# Mutating a minibinder against a phage tail tube protein

The target was a phage tail tube protein, TTP, the kind of subunit that assembles into the tube of a bacteriophage tail. The binder was a 94-residue miniprotein. Every structure and binding effect described here was computed, and none was measured.

Target sequence, possibly a single domain of the protein: MGSSTAAGSTIAFSAAAPATFDAAGYGALTFTEVGGVESIGTLGASTGKVDFQPLKGPREKHKGSTDYGSLQPSIALDDADAGQTLMKTAAEPDNNALYSTRVIYPSGAKRFFQSRVFGWPEDVGGADSILMAKPTVEINTKIVKVAAT

Starting binder: NYSKYLSRKEMIKLLLSFGEKLLKKGYPELANAFFQFAQLLHKGGSPKEVEKMMKELKKIIKAFLKEKRANPDNPMSAEDAADLDEFLEVLDSQ

Computed backbone of the complex, before any changes:
Amino acid sequence: MGSSTAAGSTIAFSAAAPATFDAAGYGALTFTEVGGVESIGTLGASTGKVDFQPLKGPREKHKGSTDYGSLQPSIALDDADAGQTLMKTAAEPDNNALYSTRVIYPSGAKRFFQSRVFGWPEDVGGADSILMAKPTVEINTKIVKVAAT
Amino acid sequence: NYSKYLSRKEMIKLLLSFGEKLLKKGYPELANAFFQFAQLLHKGGSPKEVEKMMKELKKIIKAFLKEKRANPDNPMSAEDAADLDEFLEVLDSQ
Repeated sequence: MGSSTAAGSTIAFSAAAPATFDAAGYGALTFTEVGGVESIGTLGASTGKVDFQPLKGPREKHKGSTDYGSLQPSIALDDADAGQTLMKTAAEPDNNALYSTRVIYPSGAKRFFQSRVFGWPEDVGGADSILMAKPTVEINTKIVKVAAT
Repeated sequence: NYSKYLSRKEMIKLLLSFGEKLLKKGYPELANAFFQFAQLLHKGGSPKEVEKMMKELKKIIKAFLKEKRANPDNPMSAEDAADLDEFLEVLDSQ
């Protein structure tokens, strides 16, 4: 199996929490797919580095805290889209709730996590450009990976 | 009361508005049911698919109200329950 494009990838949200934070728990949820998605973003956690220099011996390099990452999907505005409506509700400044998030690759492989949506910034470009939103989706939990079958 | 006859666009707007309200009231599973119906309508669901999902949504709302009215430990406000009853009447008019 060679490389493939991101064409056909989807992102979806649910305000419900899974019973368990694994493939079974997330698989039981009802997700609302976001329409109008031009791009989703980069998935992946990173780990910080913590240096310790002892008085004797070489510098020690330890793993620090984990940052589960963030996404900034580009979305063509559609006020009739249920997924966008859900994201806008999640994005309200006083809403600190976690939302279940699902990304499906073209292969059928899935990624699940809890996220918070920080804002719904709308890009108003030139006369010939489509109105876009570029919310920031902060990933708050480990990404659960489900292989394509 | 809404008009007796709602277009698809009008129904989507009502479903999304109600779904948002339900999320803010702490009823995410019920809100998801409203969003699923709105999404079916927005994607151009067939009349048969729309009828089936409308029946499913009615069942979900009725079961939710029955549960809340029977359980004093987790009551829904009378106003919110009345809003859902009114919405059921809107669905029955379609």

The site on the target included a helical patch (Ala82, Thr85, Leu86 and Thr89), flanked in sequence by loop residues Asp78 to Asp81 and Glu92. Beside it lay strand residues Ser14 and Tyr99, and loops carrying Ala15, Ala16 and Thr30 to Glu33.

The binder faced this surface with helix 1 (including positions 12 to 25) and helix 2 (including positions 28 to 43). Each variant was made from the current lead, initially the starting binder, and compared with it. Mutations always refer to the binder.

## Gln36Arg

Gln36, in helix 2, packed against target Thr30 and hydrogen-bonded to target Thr32 and the backbone of Phe31. The Gln36Arg variant was predicted to bind less avidly than the current lead.

Arginine only grazed Thr30 and made neither hydrogen bond. An amide can both donate and accept hydrogen bonds, whereas arginine's longer side chain only donates, so it probably matched this loop poorly. Gln36 stayed.

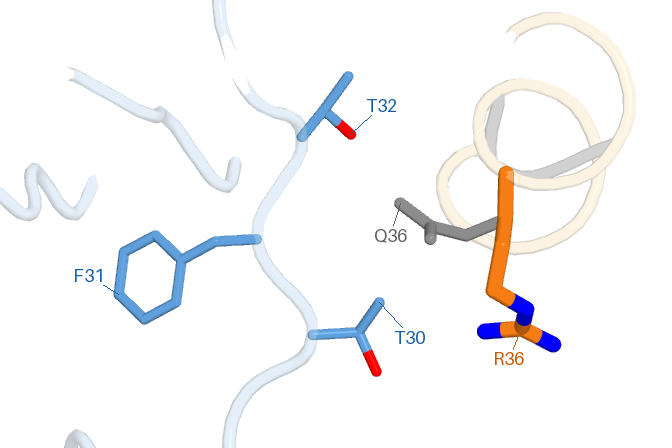
Gln36Arg beside target Thr30, Phe31 and Thr32, with the old side chain gray, the new one orange and target residues blue. Each close-up shows one of several predicted models, with close polar atoms joined by dashes; the text counts only contacts that most of the models share.

## Ile12Leu + His42Ile

Ile12, in helix 1, rested on target Ala80. His42, in helix 2, hydrogen-bonded to target Asp78 and packed against Ala80 and Asp81. Together, these mutations were predicted to cause a large loss of binding.

No reliable binding arrangement emerged, and the pair was dropped. An isoleucine side chain cannot hydrogen-bond to aspartate, which offers one explanation, but this variant did not separate the mutations.

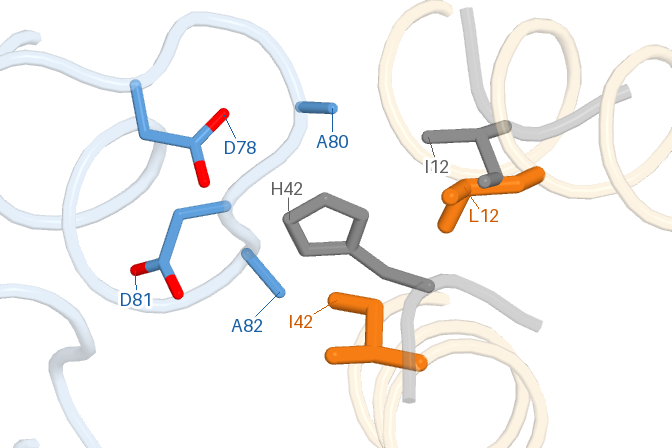
Ile12Leu and His42Ile near target Asp78, Ala80, Asp81 and Ala82.

## Glu20Asp + Leu23Phe

In helix 1, Glu20 brushed target Thr89, while Leu23 packed against target Leu86 and Thr89. Glu20Asp + Leu23Phe was computed to be a major setback.

The binder could not be placed with confidence, so both were discarded. A rigid aromatic ring may have fitted badly where leucine sat, though the shorter acid could also have contributed.

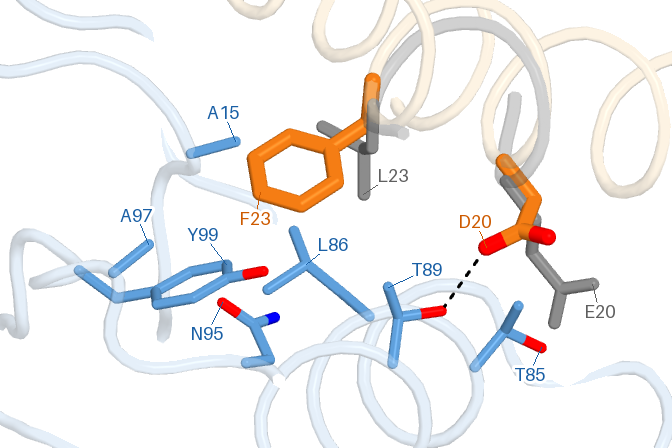
Glu20Asp and Leu23Phe with target residues including Thr85, Leu86, Thr89 and Tyr99.

## Phe35Trp

Phe35, in helix 2, lay against Ala82 and Leu86 of the target helix. In the modelling, Phe35Trp seemed to hurt binding badly.

Tryptophan kept those contacts and reached target Thr85, but binder Pro28 lost touch with target Ala16. The larger ring may have shifted helix 2, a reminder that an added contact need not mean a better fit. Phe35 was retained.

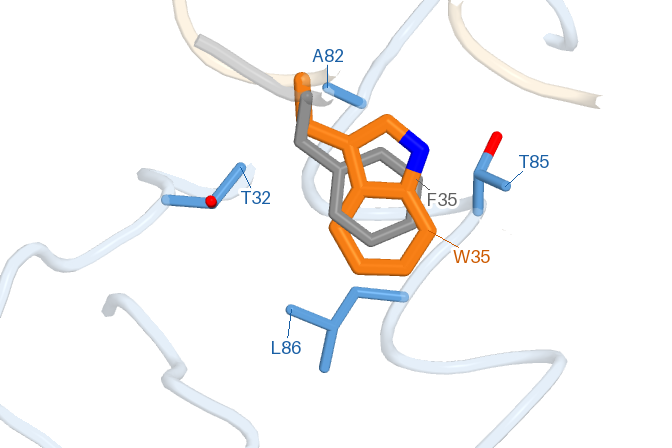
Phe35Trp against target Thr32, Ala82, Thr85 and Leu86.

## Glu29Trp + His42Ile

Glu29, early in helix 2, packed against target Ala16, and His42 engaged the target's Asp78, Ala80 and Asp81. This variant was expected to bind far less avidly than the current lead.

Its position on the target was uncertain, and it was set aside. Either tryptophan's bulk or the removal of histidine's hydrogen bond could have been responsible.

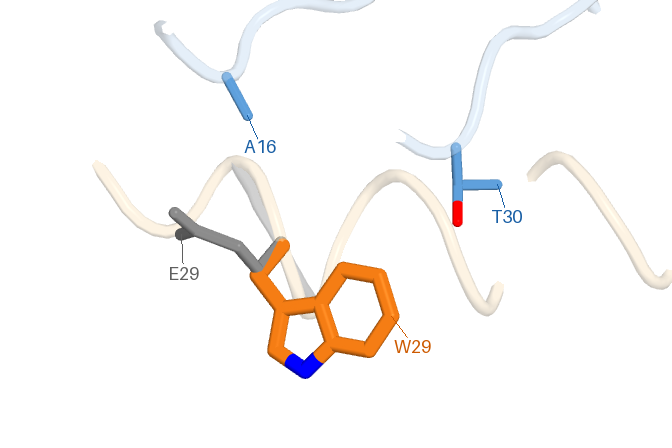
Glu29Trp, laid onto the earlier design's pose, near target Ala16 and Thr30.

## Phe35Tyr + His42Ile

Phe35 covered target Ala82 and Leu86, while His42 met the target loop around Asp78. Taking on both mutations was predicted to cost the binder much of its affinity.

Again there was no dependable complex, and the lead stood. Tyrosine's hydroxyl may have crowded a snug, nonpolar spot. His42Ile was common to several such outcomes, making it a suspect, but it was never tested alone.

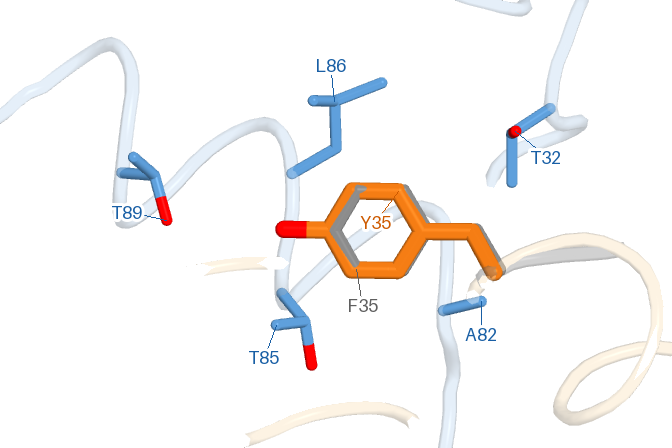
Phe35Tyr, laid onto the earlier design's pose, near target Ala82, Thr85, Leu86 and Thr89.

## Pro28Gly

Pro28, near the start of helix 2, packed against target Ala15 and Ala16. Pro28Gly was predicted to be an improvement and became the current lead.

Glycine itself hardly touched Ala15, but other binder residues gained contacts. Asn32 hydrogen-bonded to the backbone of target Ala15, Phe35 reached target Thr85, and Glu20 packed against target Thr89. Removing the proline ring plausibly let both helices settle closer.

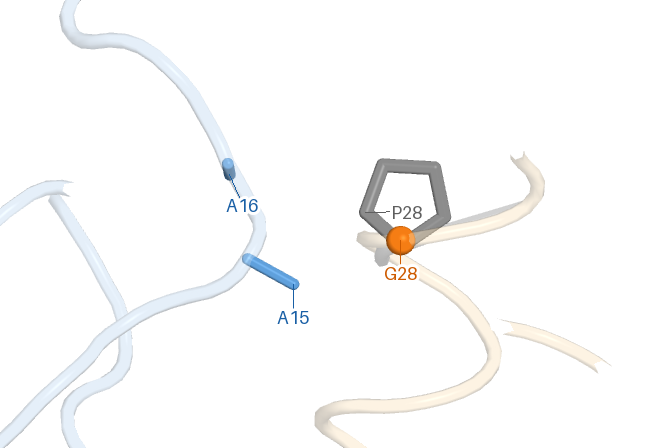
Pro28Gly beside target Ala15 and Ala16.

## Leu23Tyr

In the current lead, Leu23 touched target Ala15, Leu86 and Thr89. By prediction, Leu23Tyr looked very damaging to binding.

Tyrosine kept Ala15 and Thr89 and both packed against and hydrogen-bonded to target Tyr99, while binder Glu20 gained a hydrogen bond to Thr89. However, position 23 lost target Leu86, and binder Phe35 lost target Thr85. The new bonds apparently could not repay the disturbed packing, consistent with the earlier Leu23Phe pair. Leucine stayed.

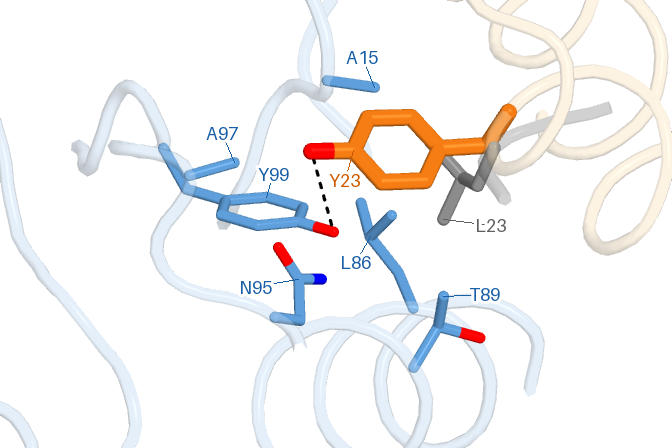
Leu23Tyr among target Ala15, Leu86, Thr89 and Tyr99.

## Ile12Phe + Gln39Phe

Ile12 contacted target Ala80, and Gln39, in helix 2, hydrogen-bonded to the backbone of target Glu33. The double variant was predicted to bind much less avidly than the current lead.

No trustworthy placement was found, and neither mutation was kept. Phenylalanine would remove the hydrogen-bonding group at 39 and add bulk at both positions, and either change might explain the result.

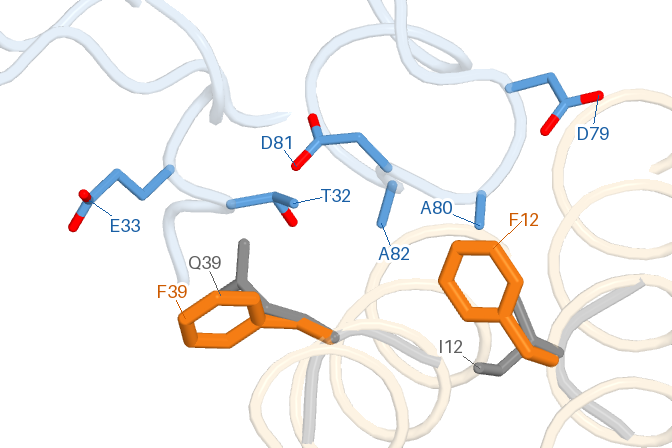
Ile12Phe and Gln39Phe, laid onto the earlier design's pose, near target Thr32, Glu33, Ala80 and Ala82.

## Ile12Leu + Lys43Pro

Ile12 sat on target Ala80, while Lys43, in helix 2, formed a salt bridge with target Glu33. Adopting both mutations was computed to leave binding essentially unchanged, so the lead stood.

Leucine still packed against Ala80, and proline made no lasting target contact. Binder Gln39 gained packing on target Thr32 and Ala82, as did His42 on target Asp78. The salt bridge was perhaps dispensable, or offset by these gains. Leucine's tolerance here also cast more suspicion on His42Ile in their earlier pairing.

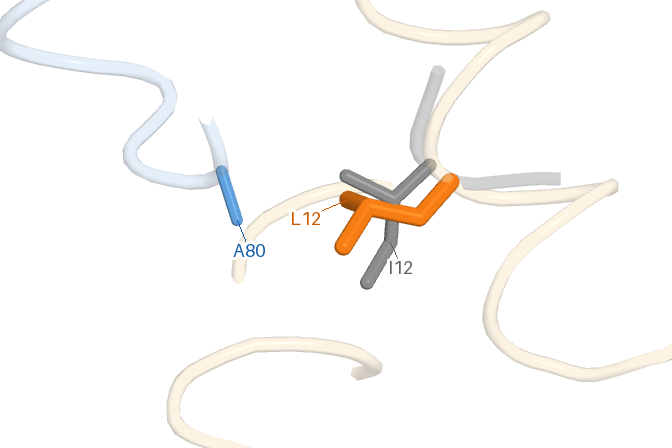
Ile12Leu next to target Ala80.

## Ile12Val + Leu16Tyr

Ile12 touched target Ala80, and Leu16, a turn along helix 1, spanned target Ala80, Ala82 and Thr85. The pair was predicted to be a severe setback.

The modelled binder found no convincing seat, and both mutations were dropped. Tyrosine may have been too large for leucine's place, or valine too short to cover Ala80.

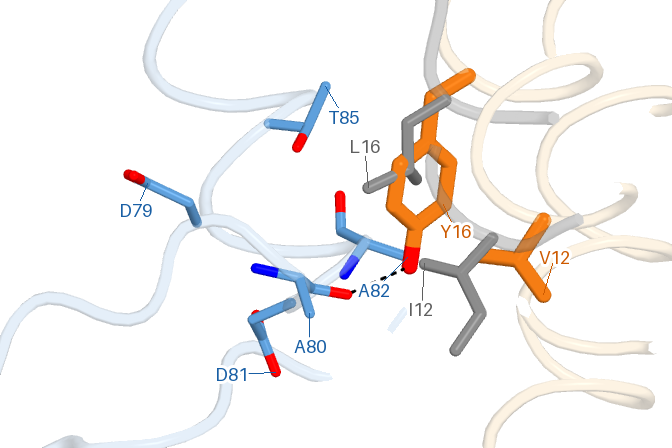
Ile12Val and Leu16Tyr beside target Asp79 to Ala82 and Thr85.

## Lys24Arg + Asn32Asp

Lys24, in helix 1, packed against target Thr89 and formed a salt bridge with target Glu92. Asn32, in helix 2, hydrogen-bonded to target Ser14 and the backbone of Ala15, and also packed against Ala15. In the calculations, this pair appeared to help binding, and both mutations entered the current lead.

Arginine kept the salt bridge without the Thr89 packing. Aspartate kept asparagine's contacts and added packing on Ser14. Binder Glu20 traded target Thr89 for Thr85 and no longer lay close to the like-charged Glu92. Reduced repulsion or stronger hydrogen bonding by the carboxylate could explain the gain, but neither mutation could be credited alone.

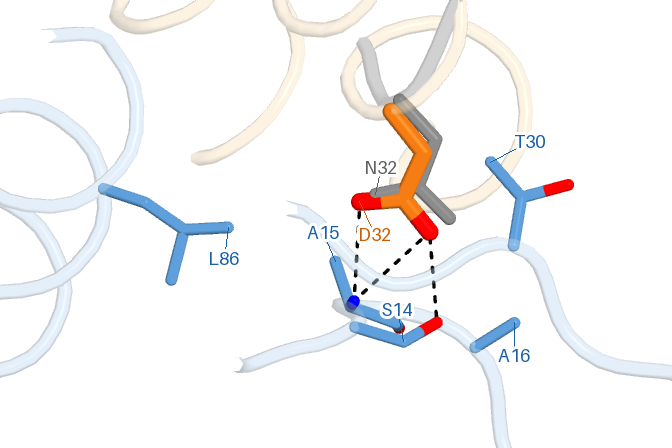
Asn32Asp with target Ser14, Ala15, Ala16, Thr30 and Leu86.

## Gln36Asn

Gln36 still packed against target Thr30 and hydrogen-bonded to Thr32 and the Phe31 backbone. The Gln36Asn variant was expected to bind about as well as the current lead and was not adopted.

Asparagine preserved all these contacts despite being shorter. Taken with the arginine result, this suggested that the loop suited a compact amide of either length.

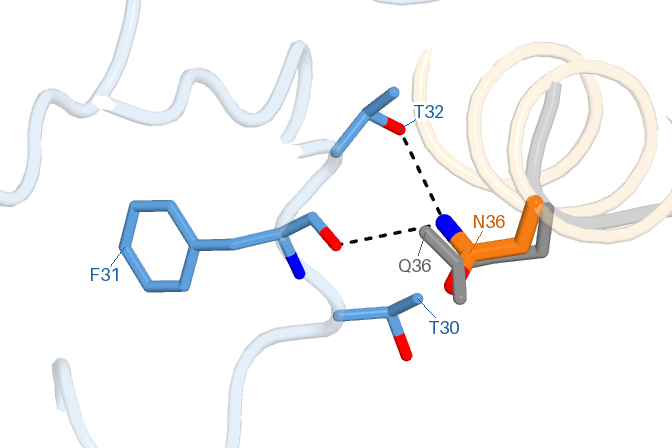
Gln36Asn beside target Thr30, Phe31 and Thr32.

## Lys21Arg + Lys25Arg

Neither of these helix 1 lysines contacted the target consistently. Exchanging both for arginine was predicted to make no real difference to binding.

The arginines also stayed clear of the target and kept the same charge, probably leaving the interface undisturbed. The lysines remained.

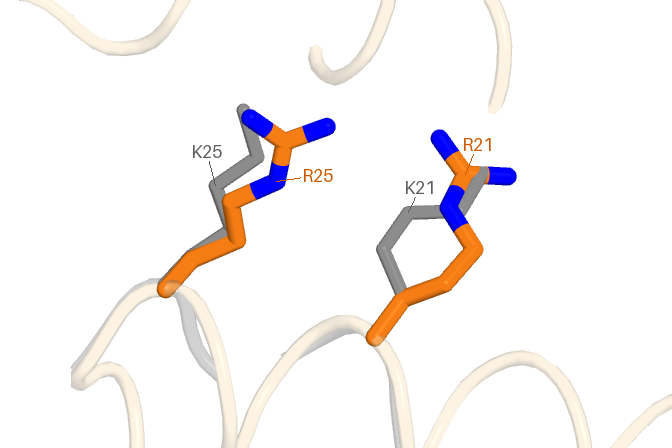
Lys21Arg and Lys25Arg, with no target residue close enough to draw.

## Asp73Lys

Asp73 lay in a binder loop, without stable target contact. Asp73Lys was computed to be a wash and was not carried forward.

Lysine found no steady partner either. Even a charge reversal apparently mattered little away from the interface.

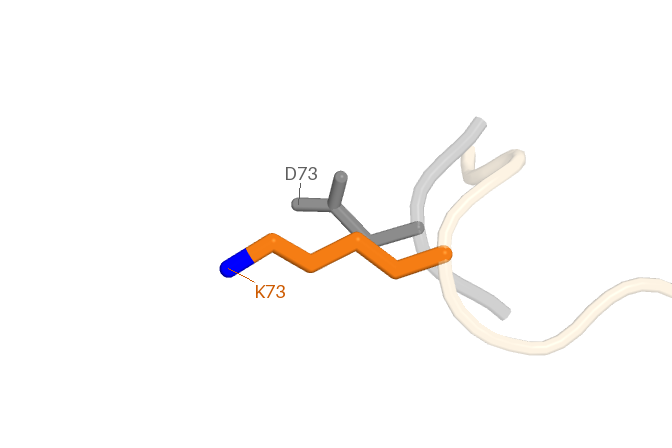
Asp73Lys, with no target residue close enough to draw.

## Gly28Ala + Glu29Ile

Gly28 skimmed target Ala15, and Glu29 packed against target Ala16. The modelling suggested that this pair hurt binding.

Alanine packed against both target alanines, as proline once had, while isoleucine only brushed Ala16. Binder Asp32 lost its packing on Ala15. A side chain at 28 may again have held the helix away, although Glu29Ile could equally have contributed. Neither was kept.

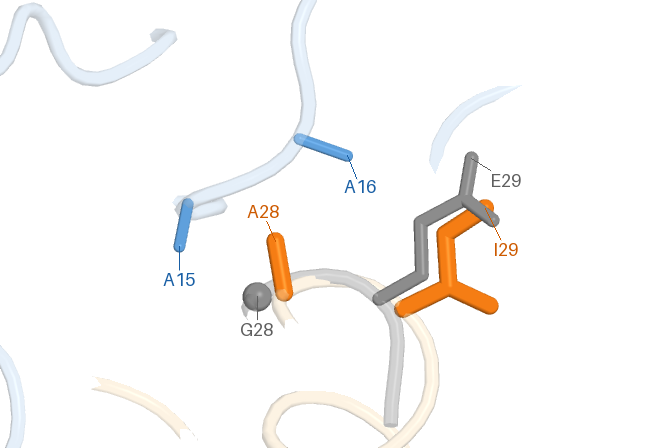
Gly28Ala and Glu29Ile beside target Ala15 and Ala16.

## Leu16Pro + Arg24Asn

Leu16 packed against target Ala80, Ala82 and Thr85, and Arg24 paired with target Glu92. This variant was predicted to bind far less avidly than the current lead.

Proline retained only Thr85, and asparagine lost the salt bridge, merely grazing target Thr89. Elsewhere, binder Ile12, Leu23 and Gln36 lost their respective contacts with target Ala80, Leu86 and Thr32, though Asp32 reached target Thr30 and Gln39 packed against target Glu33. Proline may have distorted helix 1, with the missing charge pair adding to the cost. Both were discarded.

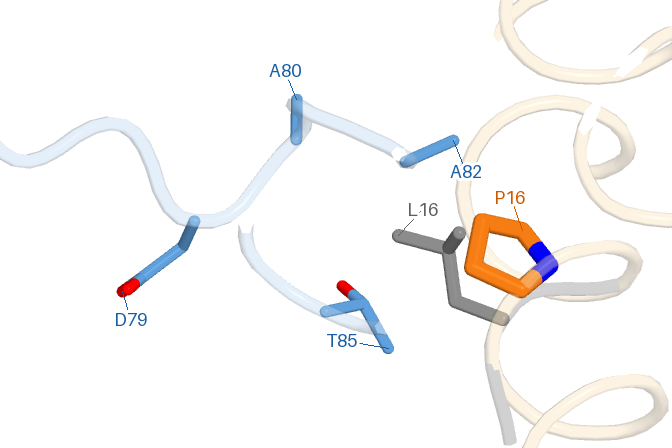
Leu16Pro near target Asp79, Ala80, Ala82 and Thr85.

## The resulting design

The best design carried Lys24Arg + Pro28Gly + Asn32Asp. It was predicted to bind better than the starting binder, with a confidently modelled interface.

Final binder: NYSKYLSRKEMIKLLLSFGEKLLRKGYGELADAFFQFAQLLHKGGSPKEVEKMMKELKKIIKAFLKEKRANPDNPMSAEDAADLDEFLEVLDSQ

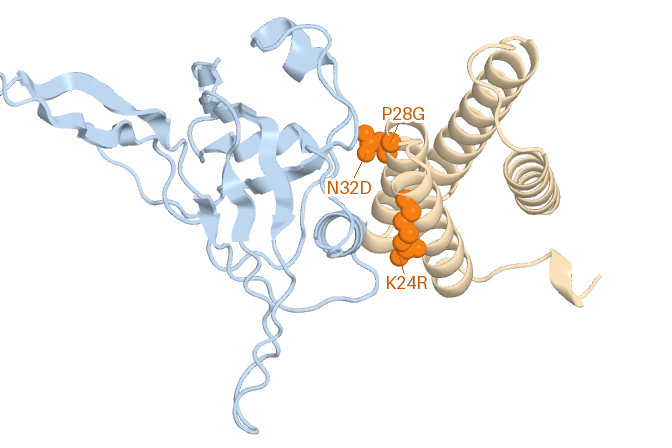
The final complex, with the target pale blue, the binder pale orange and side chains that differ from the start as orange spheres.

## What this target wants from a binder

The predictions favored a closely fitted hydrophobic center: binder Leu16, Leu23 and Phe35 over target Ala82, Thr85, Leu86 and Thr89, with isoleucine or leucine at 12 against target Ala80. Near target Ala15, they favored glycine at 28, probably because it left room for neighboring contacts, with Glu29 resting on target Ala16.

Around that center, they favored polar partners: Arg24 for target Glu92 and Asp32 for target Ser14 and Ala15, introduced together, and glutamine or asparagine at 36 for the target's Thr30 to Thr32 loop. Gln39 and His42, bonded to the target's Glu33 backbone and Asp78 respectively, looked worth keeping, although both were changed only in pairs.

The clearest things to avoid were tyrosine at 23, tryptophan at 35 and arginine at 36. Paired mutations also argued against aromatics or proline at 16 and isoleucine at 42. Changes at 21, 25 and 73, away from the contact surface, brought no predicted benefit.